Biochemist: Which surface does this nanobody cover on its target, a putative beta-lactamase-inhibitor-like PepSY-like domain-containing protein from Bacteroidota?

The target is: MTVIIANALCMGLFAQEKEGKSITPPDNVRAAFKKTFTGVSKVKWEKEGNDYEVNFVQQKKEMSAVFDSKGTWKETEEEIAVASLPAAAASYVKSHYNSTKIKEVAKITKAGGVVNYEAEVNKTDVIFDAQGNFIKEEKDSD

The starting nanobody is: DVQLVESGGGLVQPGGSLRLSCAASESLSNFNVMAWYRQGPGEQRELVAVINGEDSASYADSVKGRFTISRDNAKNMVYLLMSNLRPEDTAVYYCNRIFNGPWGQGTQVTVSS

Folding the sequences together gives this model.
């Protein structure tokens, strides 16, 4: 029996790394990131207003985090299973997006302990609070 | 892996105070963010306090003004000073690096009259 191991190009991850403009963050911000997250790969930095956003992979999950110019961690977004979206949020998507399938779900944890959920539906990010109540929608910018 | 050991919990009356301690097995200067979490009976673990770097602290609304997080890098300790405790603060409290690491055993805080 011939074992054929196809070299799967991670084009999805590499394509995401090519989205938006990559920047070099200040040394203190880069150092803060390295002290906050371990075991990371595919690191790409972007400017977000006066803050810095870093996109990366950790434990095979798509991740992003925001640091201010002093290296203070402000929030982290982590990819989670669609089934982990609060029921109220799932119901909102069903009724307001004609039952369009949710492509991705993320859990957003902010430094003050606030948790939000983000669901990507039809190239729109729909943001919910921890209980699944609608906050806002954002089109995929970048 | 970093070992984190929580202590200082106990039974306390409403309005009382406790100081929780978290001993780290390696230098805290290696970690930008340290945090306290809690998990009440039948509840999900929730973030209650964060210390960013040396002196930037933030708190969940439910504990703001009553809890104070601090760190002592010389002793490799993280603290949570809890005051004006309420029955709803009853939980197992955990110290951790944000977004990584295994959880310790935690320390039980029980607020009961």
């Amino acid at each position: 029996m011939t074992v054929i191991i196809a070299n799967a190009l991670c084009m999805g991850l590499f394509a995401q790394e090519k989205e938006g403009k990559s920047i070099t963050p200040p040394d203190n911000v880069r150092a803060a990131f390295k002290k906050t997250f371990t075991g990371v790969s595919k690191v790409k930095w972007e400017k977000e207003g006066n803050d810095y956003e870093v996109n990366f992979v950790q434990q095979k999950k798509e991740m992003s985090a925001v640091f201010d110019s002093k290296g203070t961690w402000k929030e982290t977004e982590e990819e989670i299973a669609v089934a982990s979206l609060p029921a109220a949020a799932a119901s909102y998507v069903k009724s307001h997006y004609n039952s369009t399938k949710i492509k991705e779900v993320a859990k957003i944890t902010k430094a003050g302990g606030v948790v939000n959920y983000e669901a990507e539906v039809n190239k729109t990010d729909v943001i919910f609070d921890a209980q699944g109540n609608f906050i806002k929608e954002e089109k995929d910018s970048d | 892996d970093v070992q984190l050991v929580e202590s200082g919990g106990g039974l306390v009356q409403p309005g009382g105070s406790l100081r929780l301690s978290c001993a780290a097995s390696e230098s805290l200067s290696n970690f930008n963010v340290m945090a306290w979490y809690r998990q009440g009976p039948g509840e999900q673990r929730e973030l209650v306090a964060v210390i960013n770097g040396e002196d930037s602290a933030s708190y969940a609304d439910s504990v703001k003004g009553r809890f104070t997080i601090s760190r002592d890098n010389a002793k490799n300790m993280v603290y949570l000073l809890m005051s004006n405790l309420r029955p709803e603060d009853t939980a197992v409290y955990y110290c951790n690096r944000i977004f990584n690491g295994p959880w310790g055993q935690g320390t039980q805080v029980t607020v009961s009259s």

Structural biologist: It covers a patch around target W73, bordered by helical K35 and T36 and by the A111 to G113 stretch. All three binder CDR loops take part, and framework L47 rests on target G113. Numbering is sequential along each chain, not an antibody scheme. Every structure and outcome here is a model's prediction, not an experimental result.

Biochemist: The first trial makes V33R and N52K in the binder. V33 lies against target W73, while N52 touches target T72 and hydrogen-bonds to the W73 backbone. Does the pair help or harm?

Structural biologist: It harms predicted binding greatly, so the starting design remains the template, our best so far. No reliable pose emerges. Two long, positive side chains may fit poorly around the tryptophan.

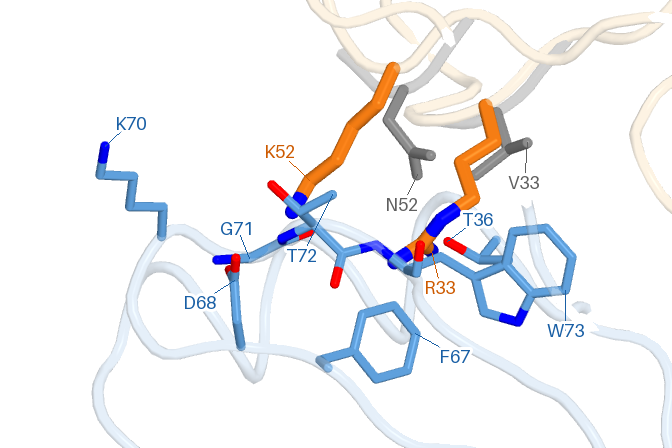
V33R and N52K overlaid on the earlier pose near target T72 and W73, with old side chains gray, new ones orange and target residues blue. Each close-up shows one of several predicted models, with close polar atoms joined by dashes; a bond that most other predictions lack is treated as absent in the text.

Biochemist: Rank S29G with F31N against the template. In CDR1, the S29 backbone hydrogen-bonds to target K35, which F31 only grazes.

Structural biologist: The template is predicted to bind far more strongly. The variant cannot be placed with confidence. Adding a flexible glycine and removing an aromatic ring may loosen the loop.

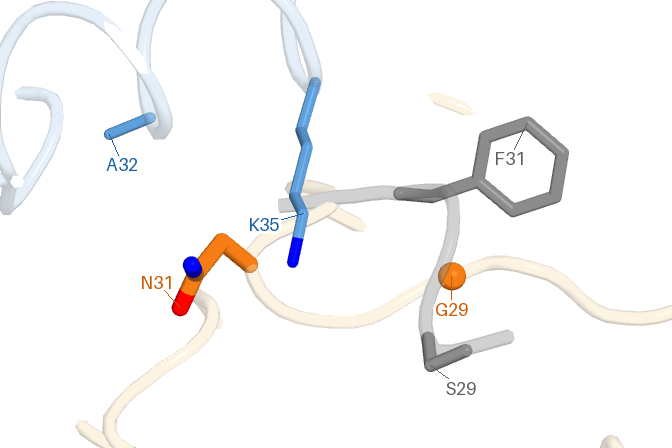
S29G and F31N overlaid on the earlier pose beside target A32 and K35.

Biochemist: Should I prioritize V50L with N100Q? V50 in CDR2 contacts target W73, and N100 in CDR3 hydrogen-bonds to target Q58.

Structural biologist: Yes, predicted binding rises, and this becomes the template. L50 stays on W73. Q100 hydrogen-bonds to target T38 and the T36 backbone, and lies against F37 and T38. Binder L47 gains target V115, while binder I98 eases off W73. Glutamine's extra methylene probably extends the amide's reach, though either substitution could drive the gain.

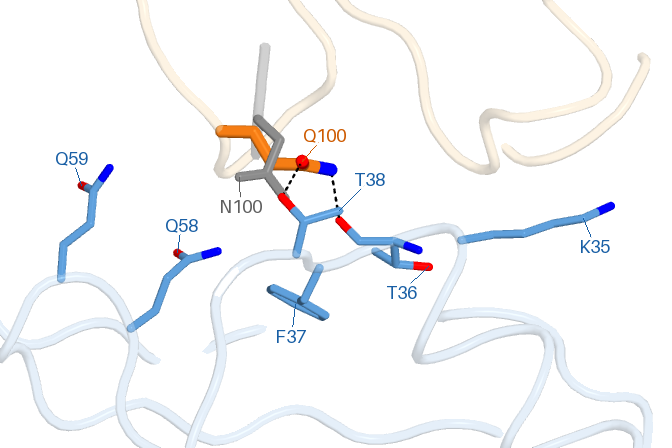
N100Q with target T36, F37, T38 and Q58.

Biochemist: Do V33P, L50V and S58T push modelled affinity up or down? V33 and L50 touch target W73. Binder S58 hydrogen-bonds to the target's A111 backbone and rests on G112.

Structural biologist: Down, in the prediction. P33 and V50 still touch W73, and P33 adds target T36, but T58 meets A111 without the hydrogen bond. Binder N32 trades its side-chain bond to T36 for a backbone one, and L47 loses target V115. These losses may outweigh the new packing.

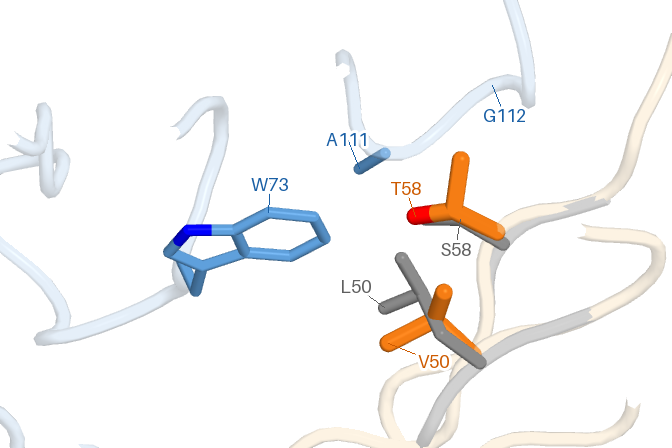
L50V and S58T near target W73, A111 and G112, with the old binder overlaid on the new pose.

Biochemist: Tell me plainly whether F99G with Q100D helps or harms. F99 sits among target F37, W73, T76 and T109, and Q100 engages target T36 through T38.

Structural biologist: It harms modelled binding severely, leaving no dependable pose. Glycine removes a broadly packed ring, and aspartate is shorter than glutamine and lacks its side-chain hydrogen-bond donor. Either could be responsible.

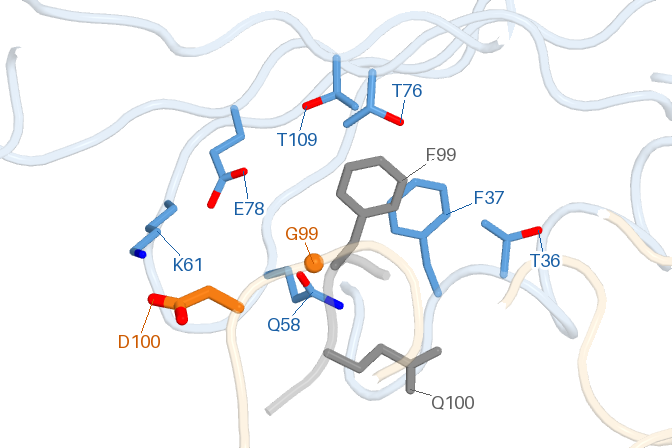
F99G and Q100D overlaid on the earlier pose near target T36, F37, T76 and T109.

Biochemist: Which is predicted to bind more strongly, the template or a variant with L50V, I98L and Q100S? L50 contacts target W73, I98 skims T36, W73 and T109, and Q100 bonds to T36 and T38.

Structural biologist: The template is modelled as stronger. V50 and L98 both meet W73, but S100 finds no steady partner, and binder S58 loses its hold on target A111 and G112. Serine is probably too short to stand in for glutamine.

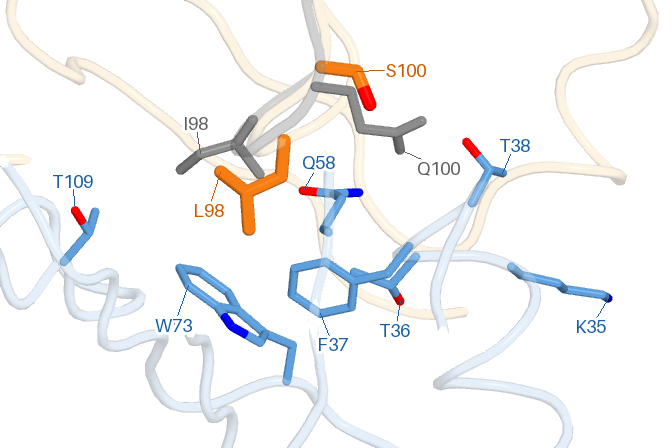
I98L and Q100S with target T36, T38, W73 and T109.

Biochemist: Is N30P with F31V worth prioritizing? Both original residues only brush target K35.

Structural biologist: No, expected binding falls sharply, and no convincing complex forms. Such faint contacts don't explain that. Proline's constrained backbone or the missing ring might reshape CDR1.

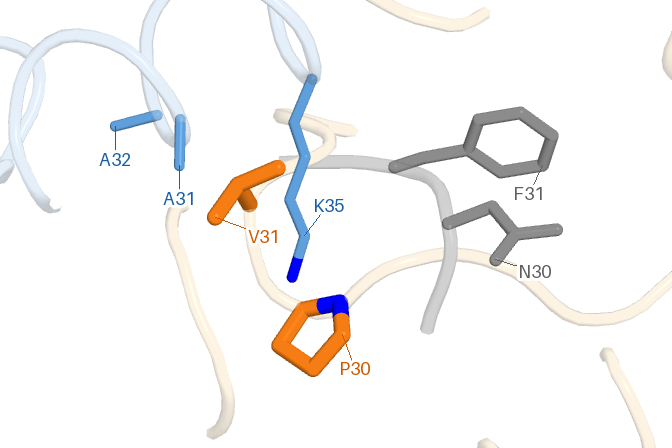
N30P and F31V overlaid on the earlier pose beside target A31, A32 and K35.

Biochemist: Which way do F31L and L50F move predicted affinity? F31 grazes target K35, and L50 lies against W73.

Structural biologist: Far down, as computed. L31 still grazes K35, and F50 reaches target W73, A111 and G113. However, binder S29 loses its bond to K35, V33 its packing with W73, and L47 its packing with G113. The larger ring may make its contacts at its neighbors' expense.

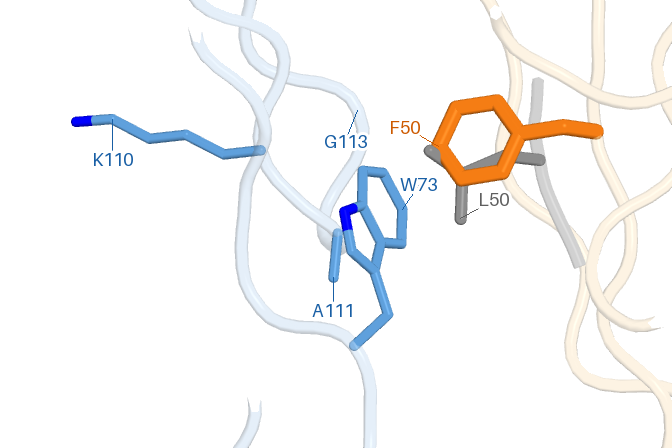
L50F with target W73, A111 and G113.

Biochemist: Does S29H with N32L help or harm? S29 has its backbone bond to target K35, and binder N32 touches K35 and hydrogen-bonds to T36.

Structural biologist: Neither, really; predicted binding is similar, and the template stays. H29 hardly meets K35, but L32 rests on target A32 and K35 and bonds to K35 backbone to backbone. These contacts may offset the lost hydrogen bonds.

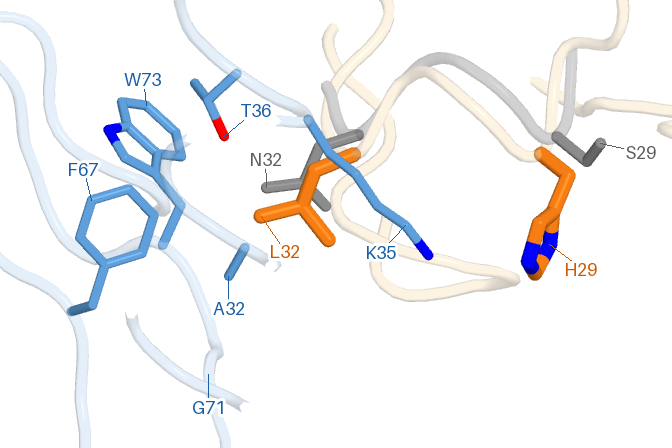
S29H and N32L with target A32, K35 and T36.

Biochemist: How does F31L with S58K rank against the template? F31 skims target K35, while S58 holds target A111 and G112.

Structural biologist: The template is modelled as much stronger, and the variant's placement is uncertain. Lysine may be too long to bond to that loop as serine does, but losing F31 is also a suspect.

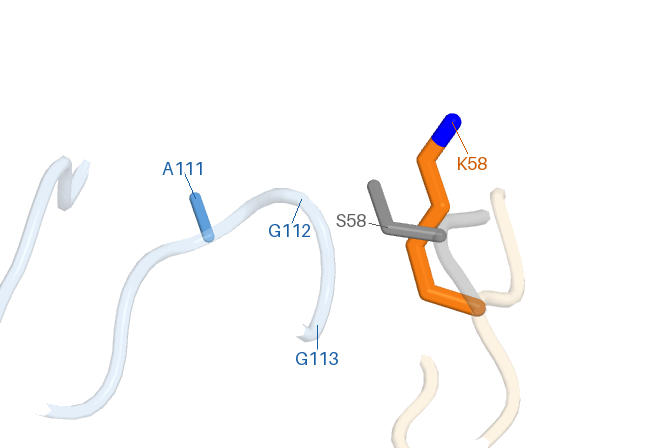
S58K beside target A111, G112 and G113.

Biochemist: Should V33T with S58G be a priority? V33 contacts target W73, and S58 bonds to the target's A111 backbone.

Structural biologist: There's no particular reason; predicted binding is about level, so the template stands. Both new residues make only glancing contact. Meanwhile, binder Y59 gains a backbone bond with target G112, L50 reaches A111, and I98 settles on W73, which may compensate.

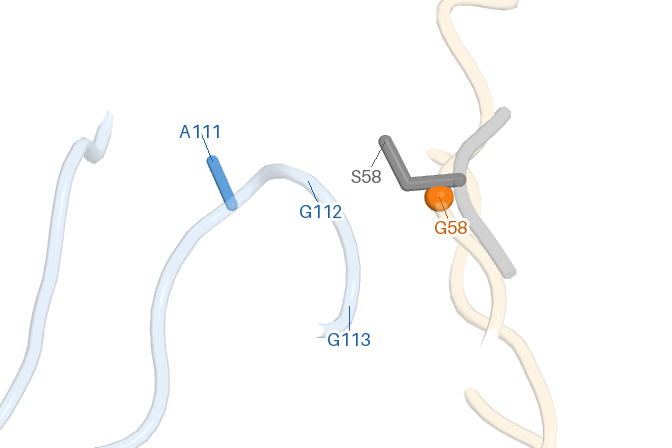
S58G beside target A111, G112 and G113.

Biochemist: I'd welcome your opinion on whether N30A with V33L raises or lowers expected affinity. N30 brushes target K35, and V33 rests on W73.

Structural biologist: It lowers computed affinity a great deal. A30 still brushes K35, and L33 touches target T36 and W73. Yet binder N52 loses its bond to W73, and Q100 stops packing against F37 and T38. Leucine's extra bulk may nudge the other loops out of position.

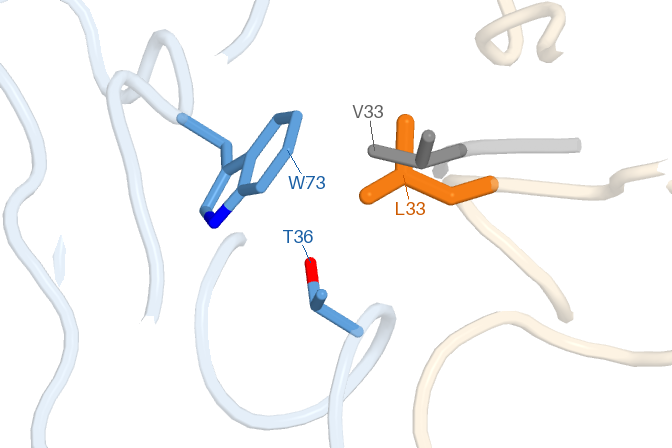
V33L with target T36 and W73.

Biochemist: Do N32D and Y59L help or harm? Binder N32 touches target K35 and bonds to T36, and binder Y59 lightly meets G112 and G113.

Structural biologist: They harm predicted binding badly, with no trustworthy pose. Aspartate replaces an amide donor with a charge that may be costly to bury, though the tyrosine's loss could matter too.

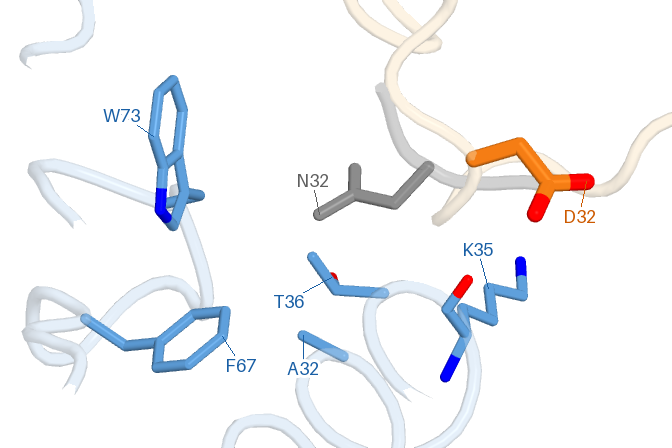
N32D overlaid on the earlier pose near target A32, K35 and T36.

Biochemist: Rank S58F with F99P against the template. S58 bonds to target A111. F99 contacts target F37, W73, T76 and T109, and its backbone bonds to target Q58.

Structural biologist: The template is expected to bind far more strongly. The variant has no reliable pose. Proline removes both the aromatic ring and the backbone NH, while F58 may crowd the target loop.

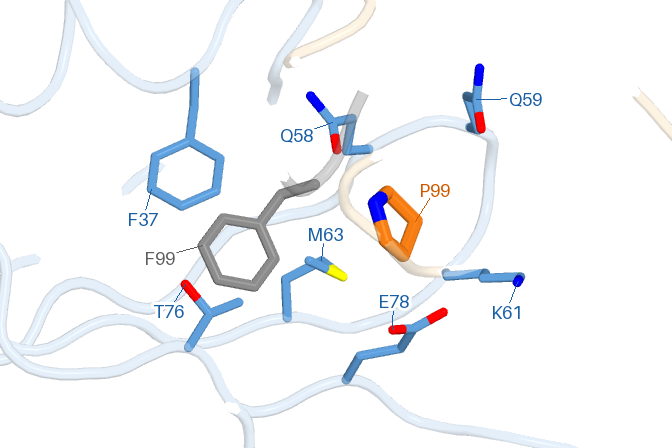
F99P with target F37, Q58, T76 and E78.

Biochemist: Should I prioritize I98L with F99Q? I98 only skims target T36, W73 and T109, while F99 has that broad packing from F37 to T109.

Structural biologist: Yes, predicted binding rises, making this the template. L98 lies against W73, and Q99 exchanges the ring's contacts for hydrogen bonds to target E78 and K107. Q100 gains target Q58 while giving up some contact with T38. An amide both donates and accepts hydrogen bonds, which plausibly suits that oppositely charged pair, but neither substitution is tested alone.

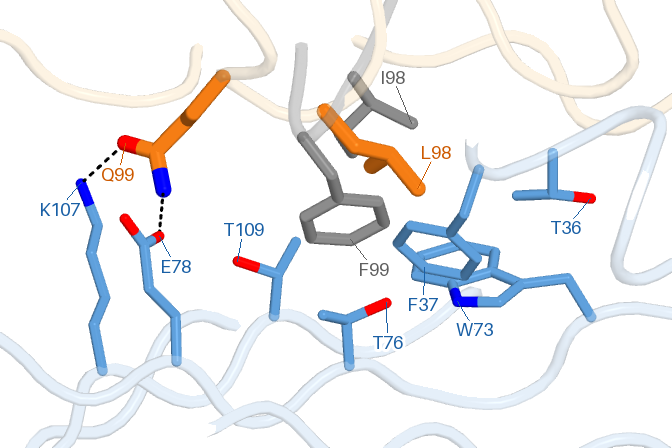
I98L and F99Q with target W73, E78 and K107.

Biochemist: Does computed affinity go up or down with L50V and Q100S on this template? L50 touches target W73. Q100 rests on target F37 and bonds to Q58 and the T36 and T38 backbones.

Structural biologist: Steeply down, by prediction, and no pose is convincing. Both side chains shorten, and serine probably cannot span glutamine's several partners.

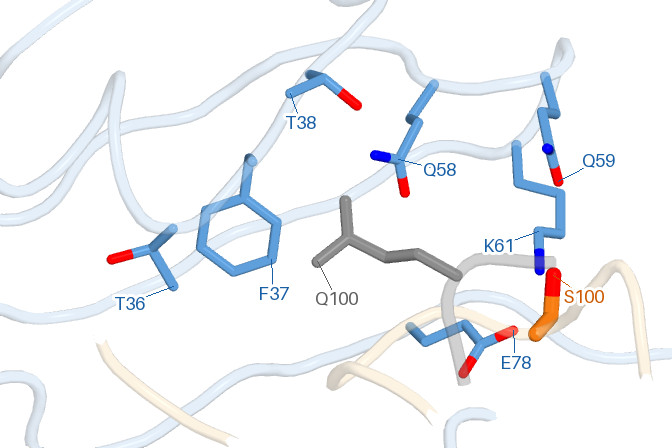
Q100S overlaid on the earlier pose near target T36, F37, T38 and Q58.

Biochemist: Tell me whether L98W with Q100V helps or harms. L98 sits on target W73, and Q100 links target T36, T38 and Q58.

Structural biologist: It harms computed binding greatly, and the binder cannot be confidently placed. Valine's side chain makes no hydrogen bonds, and tryptophan may be too large beside W73.

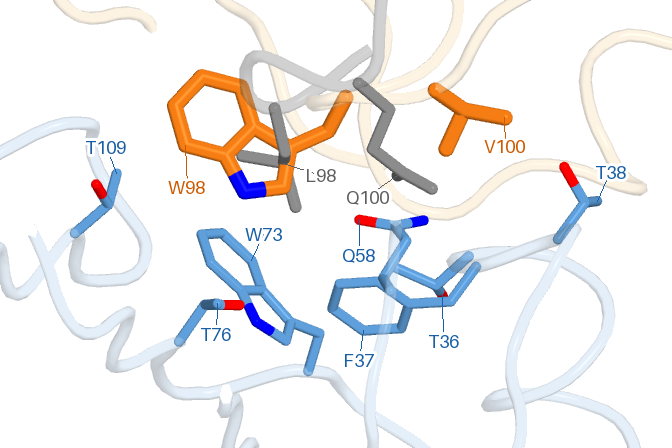
L98W and Q100V with target T36, T38, Q58 and W73.

Biochemist: Which is expected to be stronger, the template or a variant with S29A, S58N and Y59N? S29 bonds to target K35, S58 holds A111 and G112, and Y59 grazes G112 and G113.

Structural biologist: The variant is predicted to be stronger and becomes the template. A29 keeps the backbone bond, N58 keeps serine's contacts, and N59 remains peripheral. Binder L50 adds packing against target A111. That may contribute, but so little changes that the contacts don't clearly explain the gain.

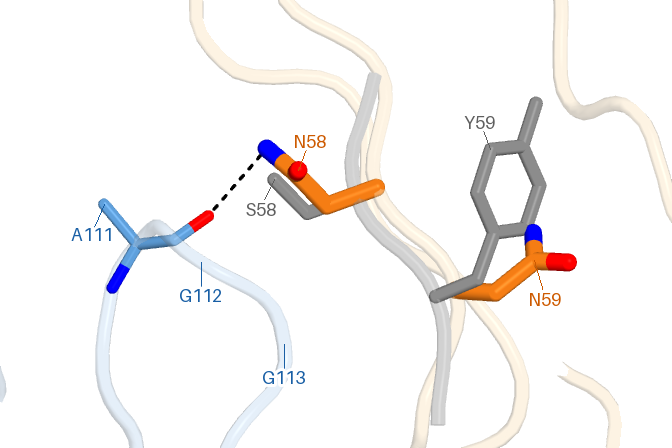
S58N and Y59N beside target A111, G112 and G113.

Biochemist: Which design is best overall?

Structural biologist: That one, carrying S29A, V50L, S58N, Y59N, I98L, F99Q and N100Q. It is predicted to bind far better than the start, with a confidently modelled interface.

Its sequence is: DVQLVESGGGLVQPGGSLRLSCAASESLANFNVMAWYRQGPGEQRELVALINGEDSANNADSVKGRFTISRDNAKNMVYLLMSNLRPEDTAVYYCNRLQQGPWGQGTQVTVSS

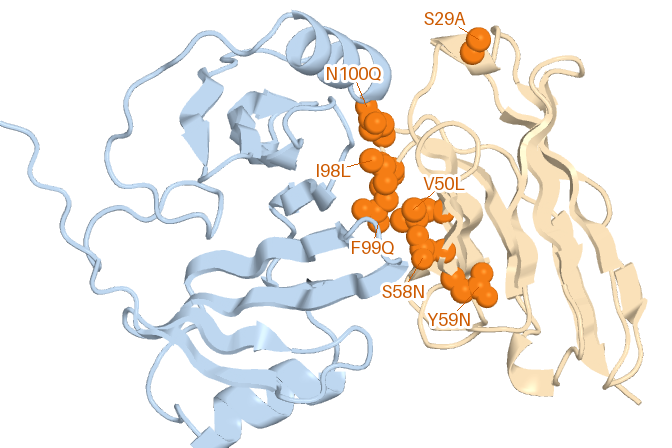
The whole final complex, with the target pale blue, the binder pale orange and side chains that differ from the start as orange spheres.

Biochemist: So what does this target want from a binder?

Structural biologist: The predictions favor modest aliphatic side chains around target W73, supplied by binder V33, L50 and L98, with framework L47 against target G113 and V115. Around that center they favor neutral amides. Binder N32 bonds to target T36, N52 to the W73 backbone, and N58 to the A111 backbone. Binder Q99 pairs with target E78 and K107, while Q100 reaches target T36, T38 and Q58.

Substitutions always come in groups here, so rules for single positions are inferences. Binder position 29 looks tolerant, as its bond uses the backbone, and L32, T33 and G58 appear acceptable in their pairs. The predictions disfavor enlarging position 33, aromatics at 50, 58 or 98, glycine or proline at 99, shortening 50 or 100, and the charges tried at 32, 33, 52, 58 and 100. They also favor keeping binder F31: it hardly meets the target, yet every variant replacing it fares far worse.